Interviewer: The target is maltose O-acetyltransferase from Eubacteriales, with this sequence: MVHFDAKIGNNCRILPNVMIGSKFANGIPDAEPPVIGDNIFIGTSAVVIGRIHIGNNVIIGANSVVTRDVPENSIAVGSPAKIWKRKDI

The starting nanobody, numbered sequentially along its chain, is: EVQLVESGGGVVQPGRSLRLSCAASGFSSSDSYSHWVRQAPGKGLEWIGNIDINGYTQYNPSLKSLVTISRDDSTNTLYLQMNSLRAEDTAIYYCARLRVSGRIGEYWGKGTLVTVSS

In silico complex, binder last:
Amino acid sequence: MVHFDAKIGNNCRILPNVMIGSKFANGIPDAEPPVIGDNIFIGTSAVVIGRIHIGNNVIIGANSVVTRDVPENSIAVGSPAKIWKRKDI
Amino acid sequence: EVQLVESGGGVVQPGRSLRLSCAASGFSSSDSYSHWVRQAPGKGLEWIGNIDINGYTQYNPSLKSLVTISRDDSTNTLYLQMNSLRAEDTAIYYCARLRVSGRIGEYWGKGTLVTVSS
């Protein structure tokens, strides 16, 4: 399970072993966790870290590592994640 | 109902190649991202790579010289070609699908064991 104080929107599905949190620098927490929008799907064991924004209607694939902003209506897959636009919106 | 069945695992000698298959039923590969993931004994899940709905592939940088992902849309089958296998490639290999239209979801097969041993 993932402990987080990130802001997460409505209607989100977060599968097991997901990490959402701040990035550490020199053993000190970065004060700015991720801000995550509405209608998000986050697959098993994905990692979303840093001062980043995840737009609405984003899908994050299993075992993906997301460390940069993801625009709305996108799919982020891979380690490190690459981003594609969703076609069905 | 969505089902994913991996096959092609077994015992192989170091330096040999092996091709794994993942047969899917219950949806088309054109509406999903398909992944290969492995788990070596005593280790966590390691992402190998994916093939997107347009057929473009992306690989774990540490593995990209050793693996190739492809698919056959007419048989709804995903493939993983592995070359120059080493003992460290011993793992359970899972295929997984991320459906990205309609009902968004993540689906996993049961895995197929590959043992690289002399």

Designer: All structures and outcomes here are computed rather than measured, with each mutation's effect inferred from a predicted interface.

Interviewer: Give me a call on the binder mutation Y33P: keep, cut, or indifferent?

Designer: Cut; predicted binding worsens. Y33 in CDR1 rests against target I75 and W84, and with proline there is no reliable pose. Losing the aromatic ring probably costs that packing, and proline may also distort the backbone.

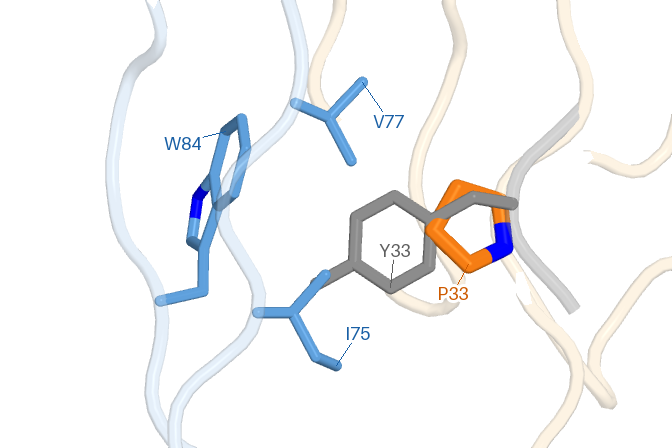
Y33P laid onto the earlier pose, with the old side chain gray, the new one orange and target I75, V77 and W84 blue. Throughout, dashed lines are the polar contacts of just the one model drawn; the text counts only contacts that most of the models share.

Interviewer: Describe the change in predicted affinity from H35F with Q58D.

Designer: Predicted affinity rises, and this becomes the working design. In CDR1, F35 meets target V77 as histidine did. In CDR2, position 58 trades a hydrogen bond to that valine's backbone for a salt bridge with target K82, while binder D52 loses its hydrogen bond to target W84. Both the charge pair and the more hydrophobic ring plausibly help, but their contributions aren't separated.

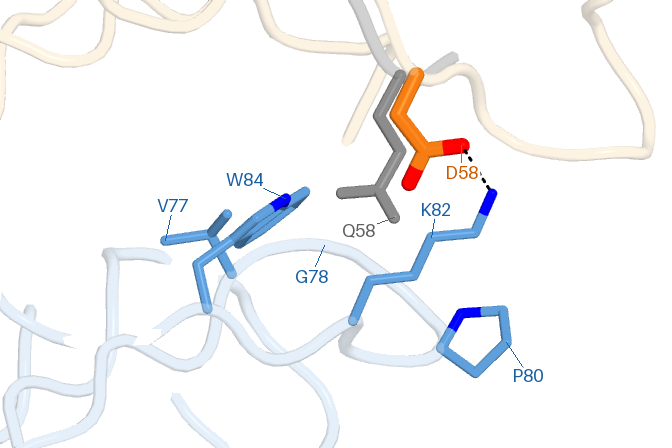
Q58D beside target V77, K82 and W84.

Interviewer: What consequence do F35H and E106M have for binding?

Designer: Predicted binding becomes much weaker, with no dependable pose. E106 in CDR3 lies against target L15, F41 and G43 and hydrogen-bonds to both the backbone and side chain of target T44. Methionine cannot reproduce those bonds, a likely cost, though restoring histidine beside target V77 may also matter.

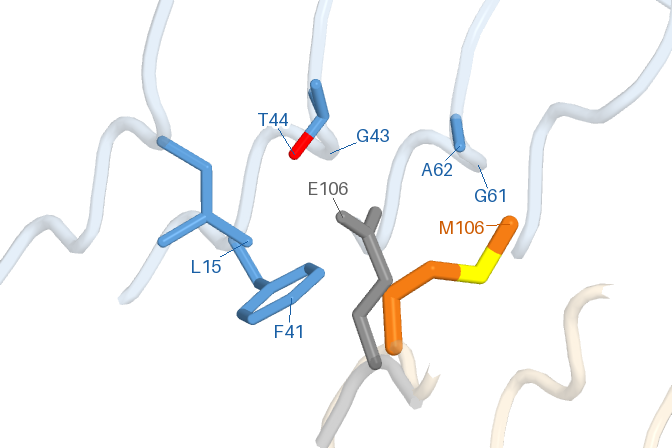
E106M laid onto the earlier pose, near target L15, F41 and T44.

Interviewer: Keep or cut D31N with R103I?

Designer: Cut; modelled binding worsens sharply, and the binder's placement becomes uncertain. Neither D31 in CDR1 nor R103 in CDR3 touches the target consistently beforehand, so the contacts don't explain this result.

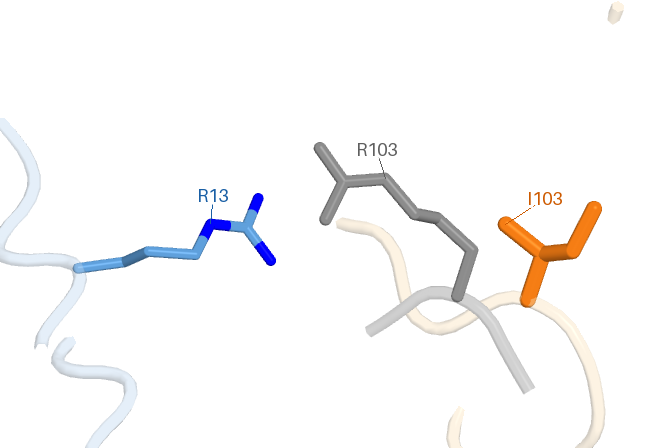
R103I laid onto the earlier pose, near target R13.

Interviewer: How does predicted affinity change with F35I, N54Y and I104Y?

Designer: It falls steeply, and no clear pose emerges. I104 in CDR3 sits against target F41 and I59, its backbone hydrogen-bonded to target R13, and tyrosine may be too bulky there. But the variant also removes the ring beside target V77 and enlarges a CDR2 residue that grazes target K87, so the cause stays open.

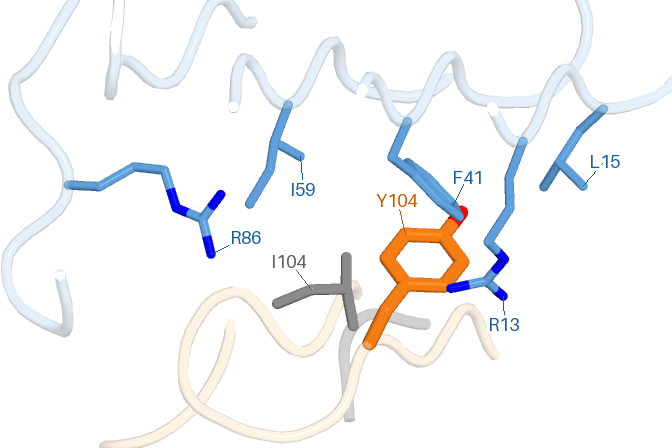
I104Y laid onto the earlier pose, near target R13, F41 and I59.

Interviewer: What do D58N and L98W do to binding?

Designer: It is predicted to become far weaker, without a settled pose. Asparagine lacks the charge that pairs with target K82. L98 in CDR3 fits against target F41 and I59, where tryptophan could crowd the interface. Either mutation might be responsible.

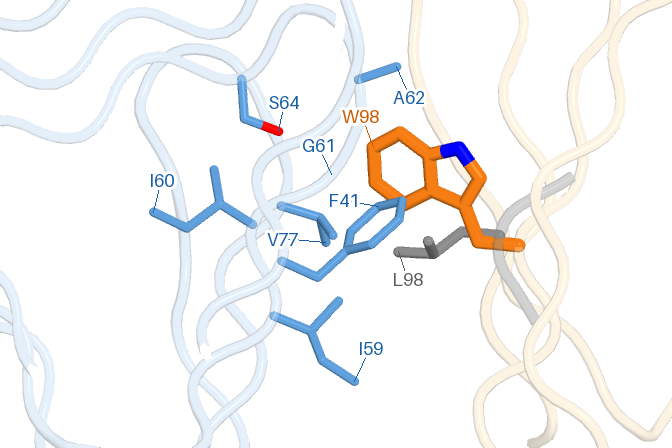
L98W laid onto the earlier pose, near target F41, I59 and V77.

Interviewer: What's your call on I53P?

Designer: Keep; predicted binding improves, making this the working design. Neither residue at this CDR2 position makes a steady target contact. Elsewhere, binder W47 gains a backbone hydrogen bond to target N63, and binder W108 comes against target T44. Proline may act indirectly by stiffening the loop in a useful shape.

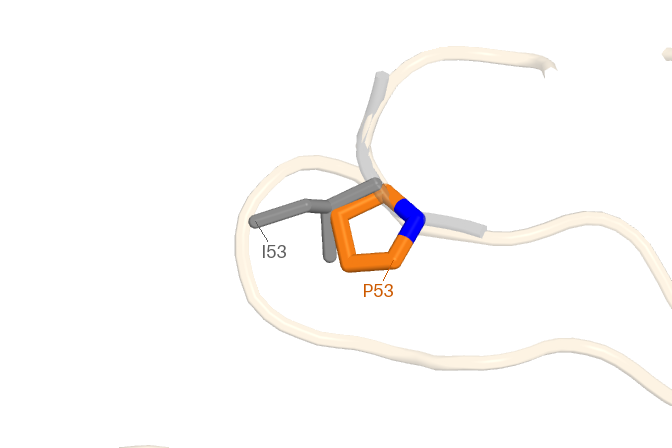
I53P, with no target residue close enough to be drawn.

Interviewer: Describe predicted affinity after D58A with E106D.

Designer: It drops a long way, leaving no trustworthy pose. Alanine cannot form the salt bridge to target K82. Aspartate preserves the charge at binder position 106 but is one carbon shorter, so it may not reach target T44. The two effects can't be told apart here.

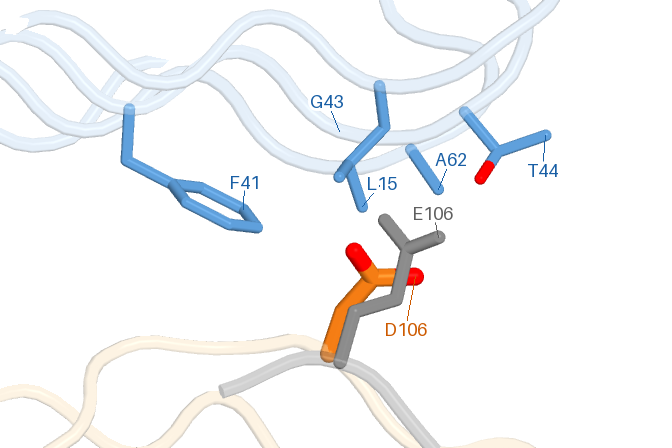
E106D near target L15, F41 and T44.

Interviewer: What consequence do Y33F, F35H and G105S have?

Designer: Modelled binding becomes stronger, and all three enter the working design. F33 retains tyrosine's contacts with target I75, V77 and W84, suggesting that the hydroxyl is dispensable. H35 still meets target V77. In CDR3, G105 only brushed target R13 and F41, and serine has no consistent contact.

Meanwhile, binder N50 comes against target V77, binder D52 touches and again hydrogen-bonds to target W84, and binder E106 loses contact with target F41. No single mutation can take the credit.

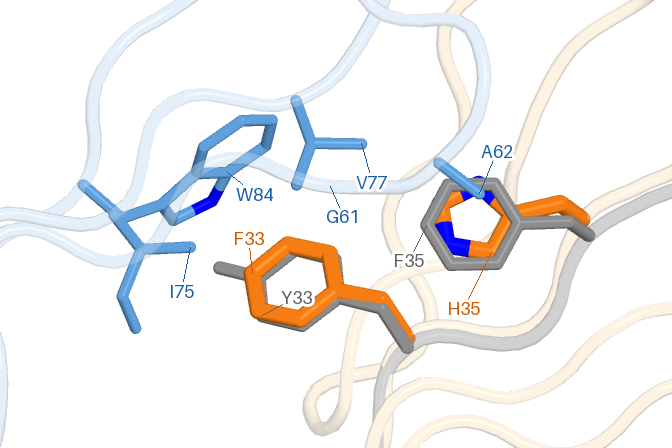
Y33F and F35H beside target I75, V77 and W84.

Interviewer: Keep, cut, or indifferent on N54D, S105G and E106L?

Designer: Cut; expected binding is much worse, and the pose is unresolved. Leucine cannot make glutamate's hydrogen bonds to target T44. That seems the likeliest cost, since binder N54 only skims target K87 and binder S105 has no steady partner, though indirect effects remain possible.

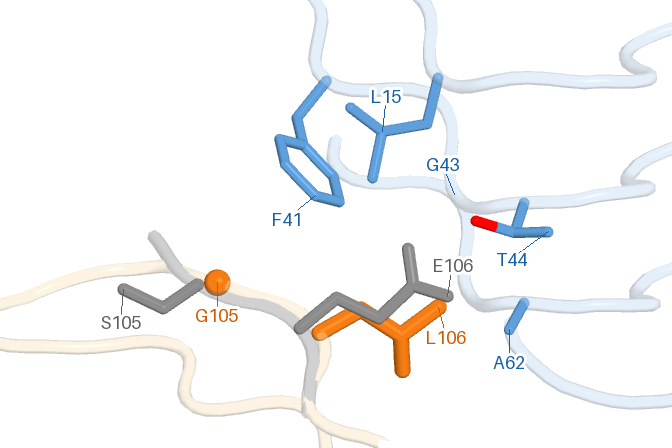
E106L and S105G laid onto the earlier pose, near target L15, F41 and T44.

Interviewer: Where does predicted affinity go with N54D, I104P and E106Q?

Designer: Far down, despite several new contacts. D54 forms a salt bridge with target K87, and P104 preserves the backbone bond to target R13 and the packing against F41 and I59. Q106 leaves target L15 and T44 for F41 and A62, hydrogen-bonding to the alanine's backbone.

Binder L45 and R103 now touch target N63 and R13 respectively, but binder W47 loses its bond to N63. The gains apparently don't make up for the lost hydrogen bonds, although proline could carry its own cost.

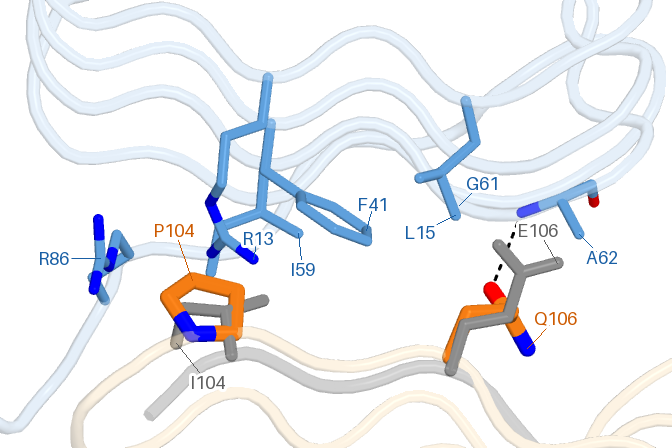
E106Q and I104P near target R13, F41, I59 and A62.

Interviewer: How do H35F and N50S affect binding?

Designer: It becomes stronger in the prediction, so both join the working design. The contact at binder position 35 moves from target V77 to A62. In CDR2, N50 rested against target V77, which the smaller serine scarcely reaches. Serine may leave room for phenylalanine, but that is an inference: improved variants have carried either ring at position 35, always alongside other mutations.

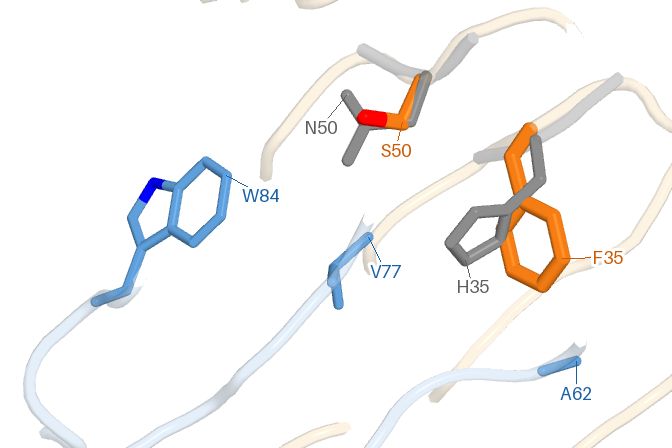
H35F and N50S near target A62, V77 and W84.

Interviewer: Give me a call on F33M, D58Y and V100Y.

Designer: Cut; computed binding worsens. M33 holds target V77 and W84 but loses I75. In CDR3, Y100 keeps valine's contact with target I75 but loses I59. Y58 gives up the salt bridge, instead lying against target G78, K82 and W84 and hydrogen-bonding to the backbone of P80.

Binder W47 gains contact with target V77, and binder Y56 touches and hydrogen-bonds to target K82, while binder D52 stops packing against target W84. The lost charge pair and hydrophobic fit may outweigh the additions.

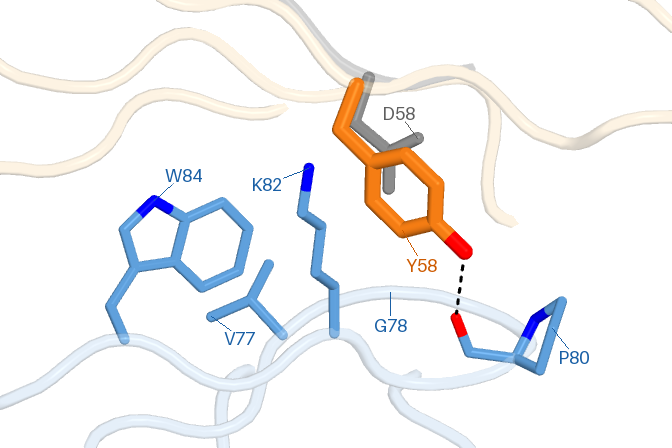
D58Y beside target G78, P80, K82 and W84.

Interviewer: Describe the change in predicted affinity from I104R.

Designer: Predicted affinity falls sharply, and the binder has no reliable placement. Arginine could in principle keep the backbone bond to target R13, but it brings a long, positive side chain to hydrophobic target F41 and I59, near that already positive arginine. Both shape and charge probably fit poorly.

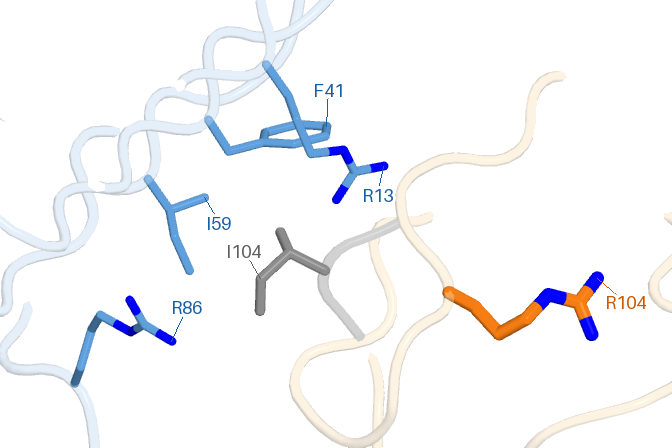
I104R laid onto the earlier pose, near target R13, F41, I59 and R86.

Interviewer: What consequence does I104W with S105I have?

Designer: Binding is expected to be far weaker, with no convincing pose. Tryptophan is hydrophobic, but may overfill the space isoleucine occupies beside target F41 and I59. Replacing binder S105, which lacks a steady contact, with a branched residue could also disturb CDR3.

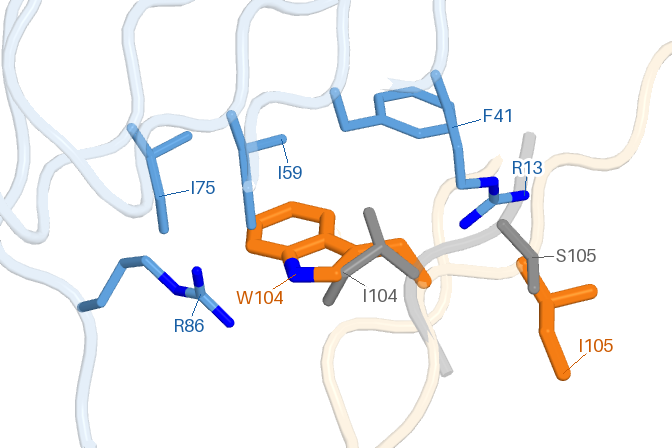
I104W and S105I laid onto the earlier pose, near target R13, F41 and I59.

Interviewer: Keep or cut I104P with E106L?

Designer: Cut; predicted binding worsens greatly. P104 again preserves isoleucine's contacts. L106 nestles against target L15, F41, G43 and A62, but the hydrogen bonds to T44 disappear. Binder L45 and R103 again pick up target N63 and R13, and binder W47 loses its backbone bond. Extra packing seems a poor substitute for those polar contacts, though proline's share is unknown.

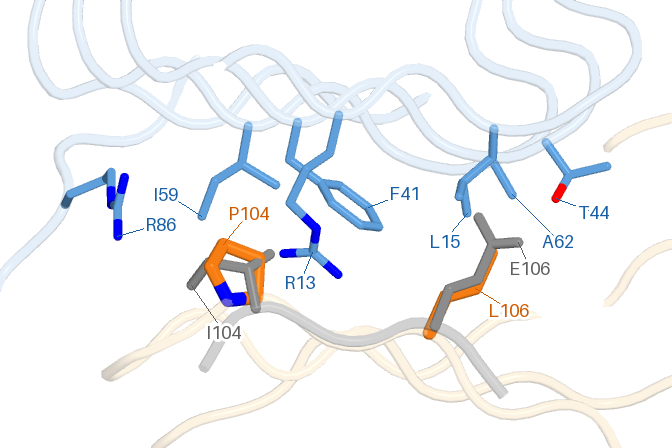
E106L and I104P near target R13, L15, F41, T44 and I59.

Interviewer: What happens to predicted affinity with E106I?

Designer: It falls a long way, and the pose becomes uncertain. Here the loss belongs to position 106 alone. Isoleucine might suit target L15, but its side chain cannot hydrogen-bond to target T44, supporting the idea that glutamate anchors CDR3 there.

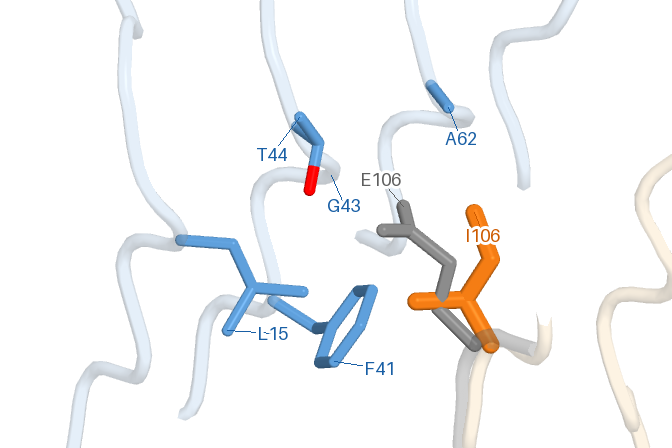
E106I laid onto the earlier pose, near target L15, F41 and T44.

Interviewer: Which design ranks best overall?

Designer: The working design carrying Y33F, H35F, N50S, I53P, Q58D and G105S. It has a confidently modelled interface and far better predicted binding than the start. Its sequence is: EVQLVESGGGVVQPGRSLRLSCAASGFSSSDSFSFWVRQAPGKGLEWIGSIDPNGYTDYNPSLKSLVTISRDDSTNTLYLQMNSLRAEDTAIYYCARLRVSGRISEYWGKGTLVTVSS

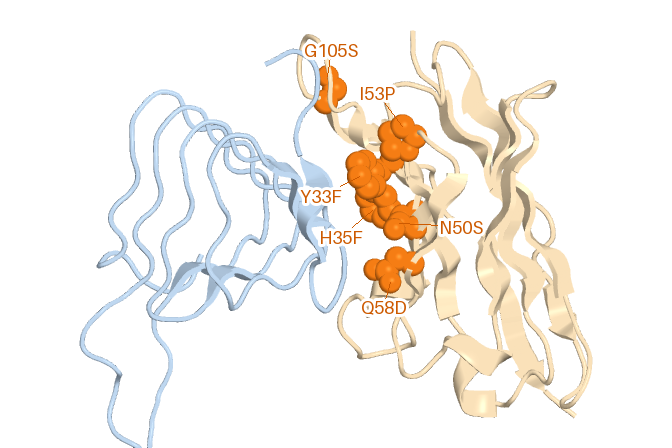
The whole final complex, with the target pale blue, the binder pale orange and side chains that differ from the start as orange spheres.

Interviewer: What does this target want from a binder?

Designer: In CDR3, the predictions favor glutamate at 106, whose reach and charge appear to suit hydrogen bonding with target T44. They also favor medium-sized aliphatic residues: L98 and I104 against target F41 and I59, and V100 against target I59 and I75. The evidence is clearest at 104 and 106, where single mutations cause large predicted losses.

In CDR1 and CDR2, they favor an aromatic ring at 33 over target I75, V77 and W84, aspartate at 58 opposite target K82, phenylalanine at 35 together with a small serine at 50, and proline at 53, perhaps for loop shape. Of these gains, only proline's is isolated. Binder D52 also bonds to target W84, and framework W47 lies along target N63, G78 and S79, though neither is varied.

The predictions argue against replacing binder E106, even with aspartate or glutamine, putting arginine or a large ring at 104, or placing proline at 33. More tentatively, they discourage enlarging 98 or 100, removing the charge at 58, or changing D31 and R103 together.